Q: The target is the STAS domain-containing protein from an Anaerolineae bacterium.

Target sequence: MAAPLNITVSEEQGQVPITVFHVAGDIDGSSYETLRTEAASAYEAGMRYLLLDLAKVKYMSSAGLRALHNIFDMLNADISAEEQKKVARGILDGSYKSPYLKLLNPTRDVQRTLSTAGFDMFLEIHNKAKAAINSFTQP

Starting minibinder: MSEILKEFQKLVREGKLDEAIQLYKDNKDYFDSLPPFPFSSLDELKELMEEIKQELQEEIEEEQ

Predicted starting complex, target first:
Amino acid sequence: MAAPLNITVSEEQGQVPITVFHVAGDIDGSSYETLRTEAASAYEAGMRYLLLDLAKVKYMSSAGLRALHNIFDMLNADISAEEQKKVARGILDGSYKSPYLKLLNPTRDVQRTLSTAGFDMFLEIHNKAKAAINSFTQP
Amino acid sequence: MSEILKEFQKLVREGKLDEAIQLYKDNKDYFDSLPPFPFSSLDELKELMEEIKQELQEEIEEEQ
């Protein structure tokens, strides 16, 4: 029996209001929907800045990566078409990181998965919670 | 970030678009495994890279 994915939500006030997901369990084909649904619900309730605490995530599959990318796309839904072009160009030349979605404390294996799949091209990965919270600024 | 991606971004920043395109073609299976935005197709990638190159040229001309 696969362990269920658990998500505990907390709120932090930095320069902007930040929602923190404390994720525990594997993010794979059986659990990725839990993550995607929780993020979509938070977005509908007003969330705009999301920090994913991955300290208790030992494995992330390709389905998990697709869910993460969907969350990135959702958080960019309100930017203009002109800004979307700037995002695309910034990913290509290395000048862009998401101001809306950041990652905290991935395990070694998850870090490797993220890096191989290119997610650190556009997502900041932090190893200290206070630094991550302080990194969110109004774009 | 993989060494392939680091080299790709470096080539793009330096305006070496023919070399960036060649790196993409030489590693197409890897690039096809990445998130589709902005790597959805070679043609879209070329268009974005030409925009970056043009912006770099415009910045150089304005500073002169």

A: All structures and binding effects here are computed, not measured, and may be mistaken.

Q: In the binder, loop residue Pro36 grazes target His69, Phe39 meets target Leu92 and Met121, and helix 3's Leu48 meets target Ala88 and Leu92. Is Pro36Phe+Phe39Val+Leu48Ala predicted to help or harm the complex?

A: Help, so this mutant becomes the reference. Phe36 lies against target Ile91, Gly118 and Phe122, and binder Phe37 gains Leu92. Val39 loses contact, Ala48 only brushes Leu92, and hydrogen bonds to target Thr116 and Asp120 disappear. The loop may fit this hydrophobic surface better, but no single substitution can take credit.

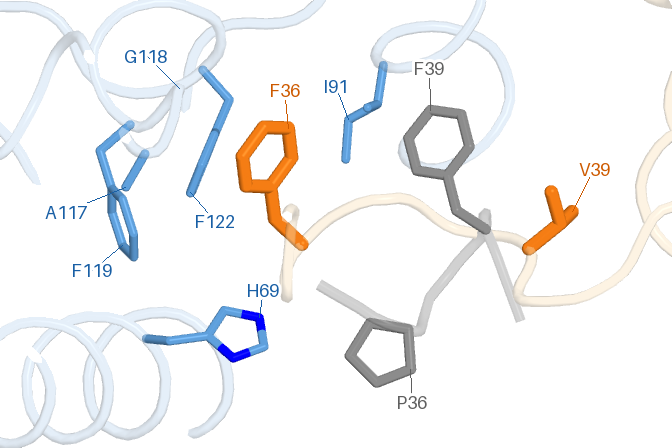
Pro36Phe and Phe39Val near target Ile91, Gly118 and Phe122, with old side chains gray, new ones orange and target residues blue. Each close-up shows one of several predicted models, with close polar atoms joined by dashes; only those that persist from model to model count as bonds in the text.

Q: Phe8 in helix 1 rests on target Leu92, which Leu45 in helix 3 grazes. Is Phe8Asn+Leu45Ile predicted to bind better, worse or the same?

A: Worse. Neither new residue keeps steady contact. Small, polar asparagine is probably a poor cover for leucine, though Ile45 may contribute.

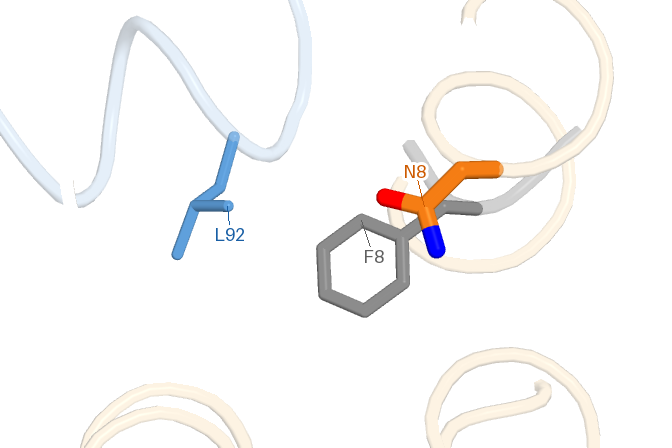
Phe8Asn beside target Leu92.

Q: Phe8 and Phe37 contact target Leu92, and the loop's Pro35 contacts target Phe119. Should Phe8Trp+Pro35Gly+Phe37Tyr bind worse than the reference?

A: Yes, far worse, with no reliable placement predicted. Larger rings might crowd Leu92 and glycine might loosen the loop, but both ideas are speculative.

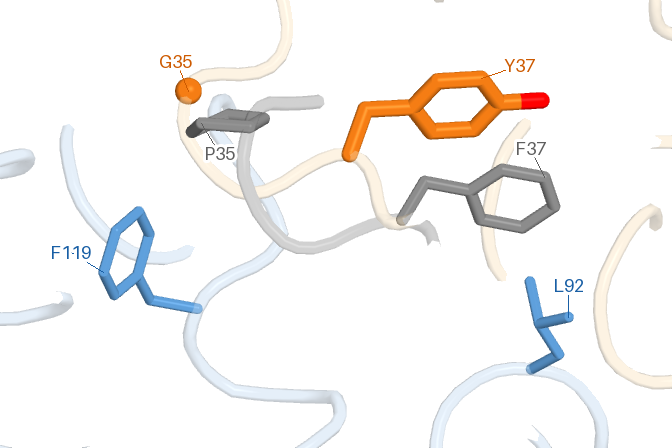
Pro35Gly and Phe37Tyr with target Leu92 and Phe119.

Q: The loop's Pro38 sits against target Ala88, Ile91 and Leu92, while Leu45 skims Leu92. Does Pro38Ala+Leu45Phe affect predicted binding?

A: It weakens sharply. Phe45 reaches Leu92, but Ala38 makes no lasting contact and Phe37 loses its own. Proline's ring probably both fills space and shapes the loop.

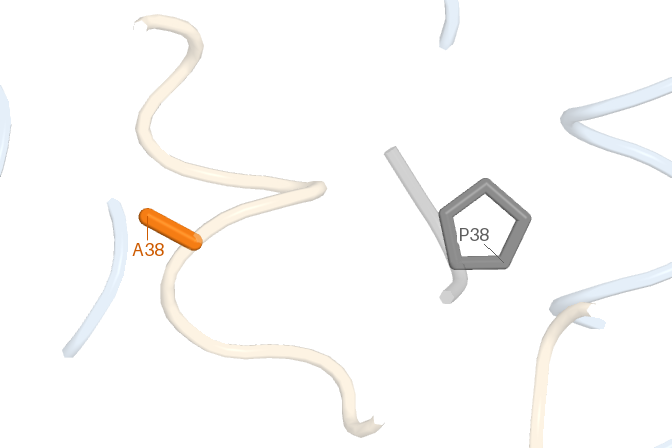
Pro38Ala, with the old binder overlaid on the new pose.

Q: Lys28 in helix 2 is off the interface, and Phe36 touches target Ile91, Gly118 and Phe122. Is Lys28Arg+Phe36Pro expected to be harmful or helpful?

A: Roughly neutral, so the reference stays. Arg28 remains out of contact, and Pro36 meets target Met121 and Phe122. This suggests that Phe36 alone does not explain the earlier gain.

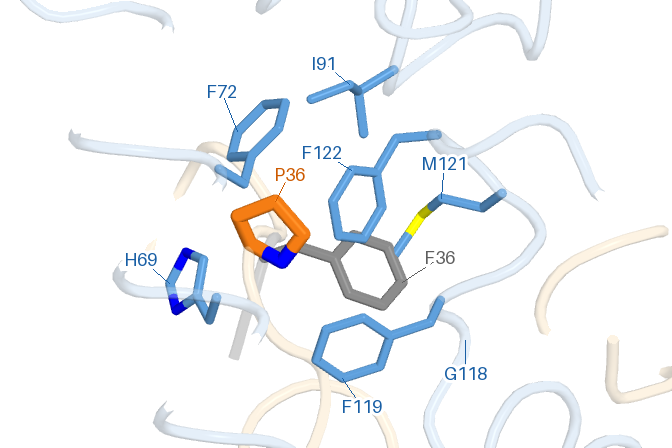
Phe36Pro among target Ile91, Gly118, Met121 and Phe122.

Q: Phe37 leans on target Leu92, and Glu55 in helix 3 forms a salt bridge with target Arg89. How does Phe37Val+Glu55Phe compare in predicted binding?

A: It is far worse, and its position on the target is uncertain. Valine has less reach and phenylalanine cannot form a salt bridge, so either could be responsible.

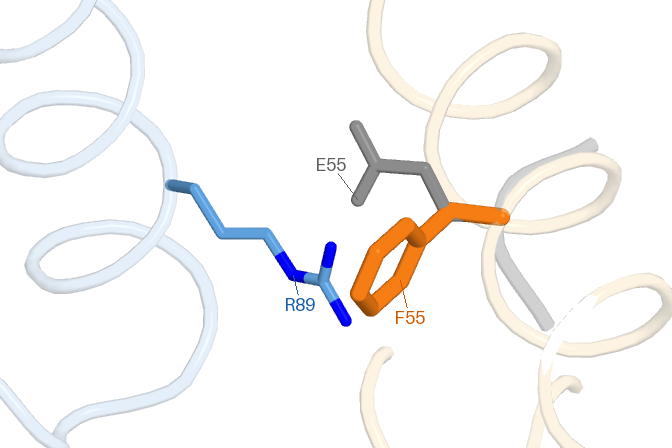
Glu55Phe near target Arg89, with the mutant overlaid on the reference pose.

Q: Gln9 in helix 1 hydrogen-bonds to the backbone of target Ile91 and touches Asp93 and Gly94. The loop's Leu34 grazes target Ala117. Should Gln9Val+Leu34Ile bind worse?

A: No, it is predicted to be about the same, and is not kept. Val9 contacts target Asp93 and Met121, Ile34 still grazes Ala117, and binder Phe36 adds Ala117 and Phe119. Nonpolar contact may offset the lost hydrogen bond.

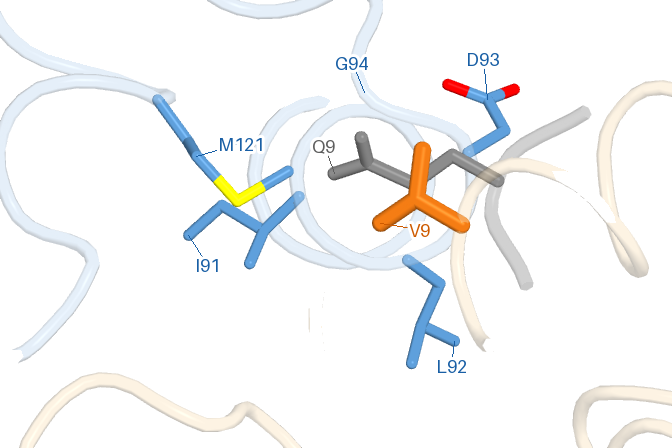
Gln9Val with target Ile91, Asp93, Gly94 and Met121.

Q: Phe37 and Pro38 share target Leu92, with Pro38 also covering Ala88 and Ile91. Tell me whether Phe37Leu+Pro38Ala affects binding.

A: Predicted binding drops steeply. Leu37 only skims Leu92 and Ala38 loses contact. Gains elsewhere, including binder Ile52 against Leu92, apparently cannot replace the two rings.

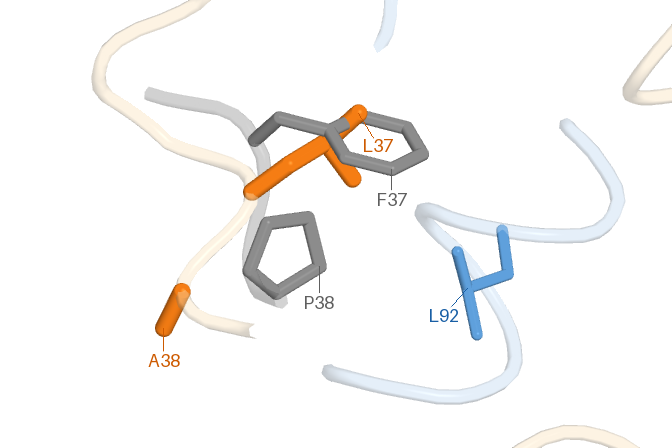
Phe37Leu and Pro38Ala near target Leu92, with the old binder overlaid on the new pose.

Q: Take those same loop residues, plus Glu55, the partner of target Arg89. Is Phe37Ile+Pro38Thr+Glu55Gln predicted to help or harm?

A: Harm, by a wide margin. None of the three holds a steady contact. Branched side chains may fit the loop poorly, and glutamine lacks the charge that attracts arginine.

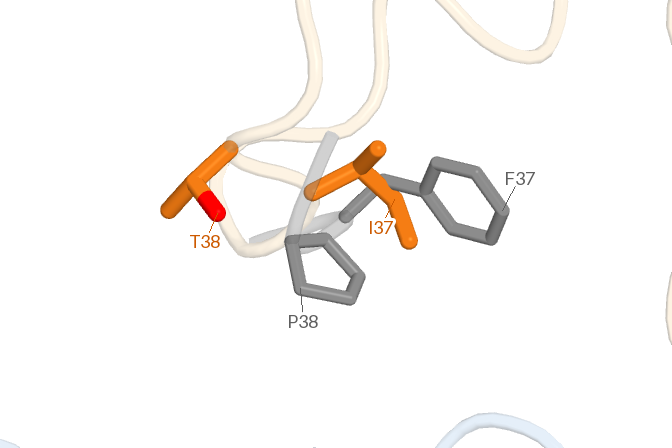
Phe37Ile and Pro38Thr, with the old binder overlaid on the new pose.

Q: Again starting from Phe37 on target Leu92, and Pro38 on Ala88, Ile91 and Leu92, is Phe37Leu+Pro38Tyr better, worse or the same?

A: Far worse in the prediction. Tyr38 hydrogen-bonds to target Asp73 and touches Ala88 and Ile91, but misses Leu92, while Leu37 only brushes Ile91 and Leu92. Covering Leu92 seems to matter more than the new bond.

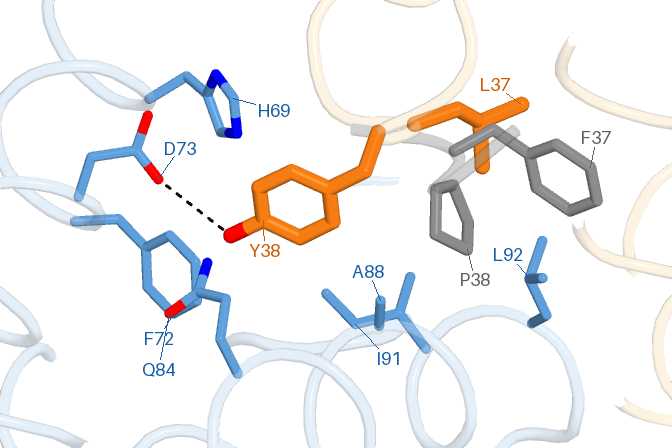
Phe37Leu and Pro38Tyr with target Asp73, Ala88, Ile91 and Leu92.

Q: Val12 in helix 1 meets target Leu92 and Asp93, and Phe36 meets target Ile91, Gly118 and Phe122. Should Val12Phe+Phe36His bind worse?

A: No, predicted binding is similar, and the reference stands. Phe12 keeps both contacts, His36 shifts to target His69 and Phe72, and binder Pro35 picks up Phe122. Both positions appear adaptable.

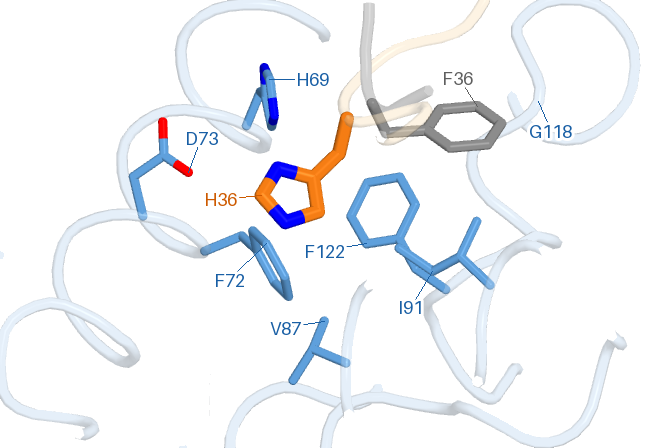
Phe36His with target His69, Phe72, Ile91, Gly118 and Phe122.

Q: Arg13 in helix 1 lies against target Asp93 and hydrogen-bonds to its backbone, while Pro35 touches target Phe119. Does Arg13Gln+Pro35Ala alter predicted binding?

A: It doesn't appear to, and is not carried forward. Gln13 preserves the hydrogen bond, which needs no charge. Ala35 keeps Phe119 and adds a backbone hydrogen bond with target Ala117, something proline cannot donate.

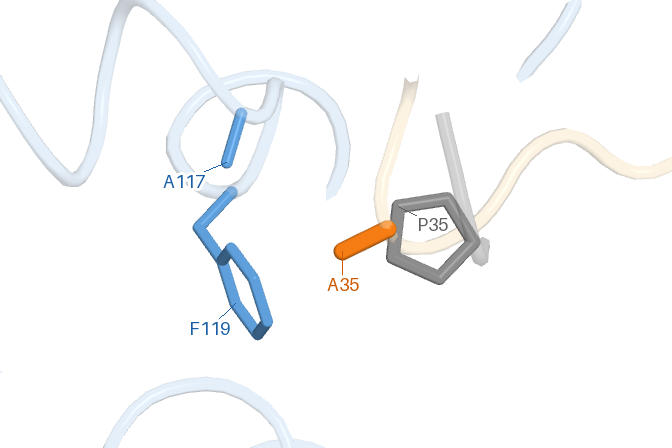
Pro35Ala with target Ala117 and Phe119.

Q: Lys6 in helix 1 rests on target Met121, Arg13 bonds to target Asp93, and Leu45 grazes target Leu92. Is Lys6Glu+Arg13Gln+Leu45Asn expected to harm or help?

A: Harm, greatly. Glu6 and Asn45 lose contact, and Gln13 only brushes Asp93. Since Gln13 is tolerated in the previous mutant, suspicion falls on the charge reversal at 6 or on polar Asn45, which might unsettle the helices.

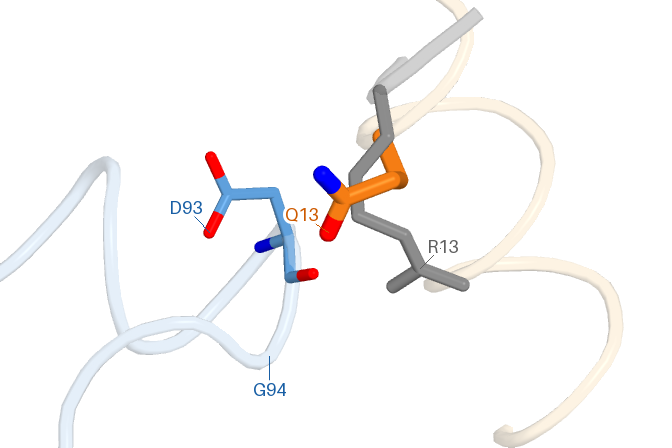
Arg13Gln beside target Asp93 and Gly94.

Q: At the binder's N-terminus, Met1 has no stable contact and Ser2 skims target Ser115. Is Met1Gly+Ser2Ile predicted to be better, worse or the same?

A: Better, and it becomes the reference. Gly1 stays out of contact, while Ile2 lightly touches target Ser115, Thr116 and Gly118. Extra nonpolar surface may help, but such faint contacts hardly explain the gain.

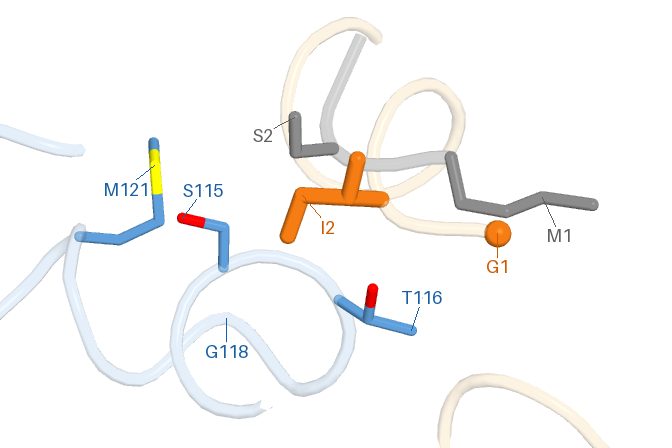
Met1Gly and Ser2Ile near target Ser115, Thr116, Gly118 and Met121.

Q: Neither Asp32 in helix 2 nor Gln57 in helix 3 engages the target. Should Asp32Gln+Gln57Glu bind worse?

A: No, about the same is predicted, so the reference remains. Both stay off the interface, and the net charge is unchanged.

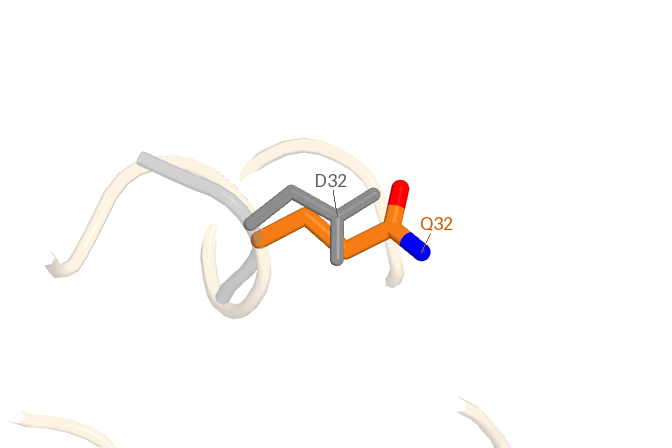
Asp32Gln, with no target residue close enough to draw.

Q: Phe8 contacts target Leu92, while Glu61 and Glu63, at the end of helix 3, make no steady contact. Does Phe8Tyr+Glu61Lys+Glu63Gln affect binding?

A: The prediction is much weaker binding. Tyr8 only grazes Leu92, binder Val12 loses it, and Lys61 and Gln63 remain out of contact. The hydroxyl may disturb this nonpolar cluster, although the charge changes could also matter.

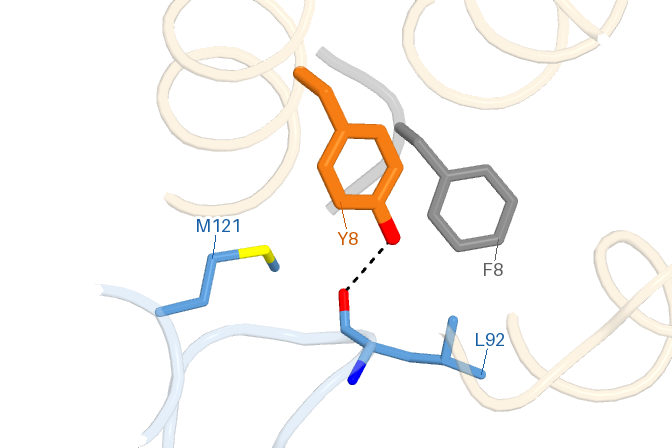
Phe8Tyr with target Leu92 and Met121.

Q: Lys6 touches target Met121, and Leu45 and Ala48 both skim target Leu92. Is Lys6Trp+Leu45Phe+Ala48Glu predicted to help or harm?

A: Harm. Trp6 keeps Met121, binder Leu5 joins it, and Glu48 forms a salt bridge with target Arg89, while Phe45 loses contact. These contacts do not readily explain the decline, though bulk or charge near Leu92 may be unwelcome.

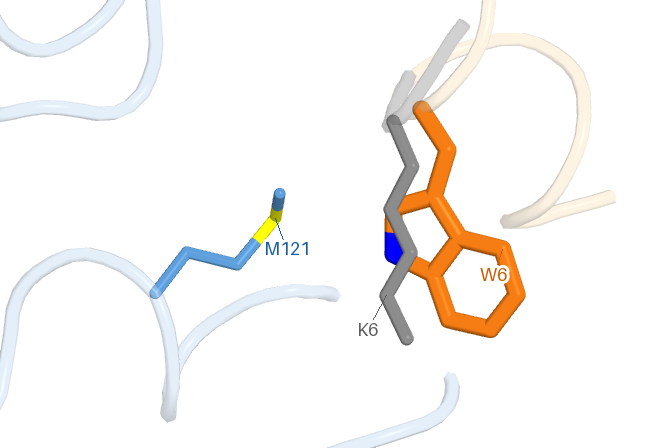
Lys6Trp beside target Met121.

Q: Which design is best overall?

A: The one carrying Met1Gly+Ser2Ile+Pro36Phe+Phe39Val+Leu48Ala, which has a confidently modelled interface and is predicted to bind far better than the start.

Its sequence: GIEILKEFQKLVREGKLDEAIQLYKDNKDYFDSLPFFPVSSLDELKEAMEEIKQELQEEIEEEQ

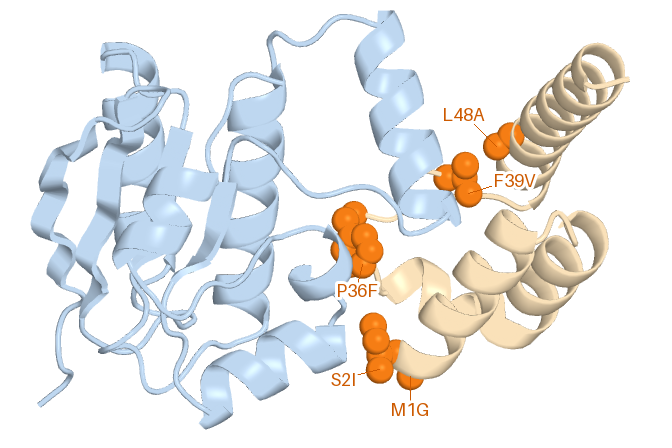
The final complex, with the target pale blue, the binder pale orange and side chains that differ from the start as orange spheres.

Q: What does this target want from a binder?

A: The predictions favor a hydrophobic cluster around target Leu92, made of binder Phe8, Val12, Phe37 and Pro38, with the proline also covering Ala88 and Ile91. Every mutant that changes 8, 37 or 38 fares worse, although none changes just one residue.

Around that cluster, binder Ile52 and acidic Glu55 meet target Arg89, Lys6 meets Met121, and Gln9 and Arg13 hydrogen-bond to the backbone at Ile91 and Asp93. Binder positions 35 and 36 cover target His69, Phe119 and Phe122. There is some freedom here: valine at 9, phenylalanine at 12, glutamine at 13, alanine at 35, and proline or histidine at 36 all appear in neutral mutants.

The predictions also favor Val39 and Ala48 in combination with Phe36, and Gly1 with Ile2. They argue against replacing Leu45 or Lys6, removing the charge at 55, or trading coverage of target Leu92 for a new polar contact.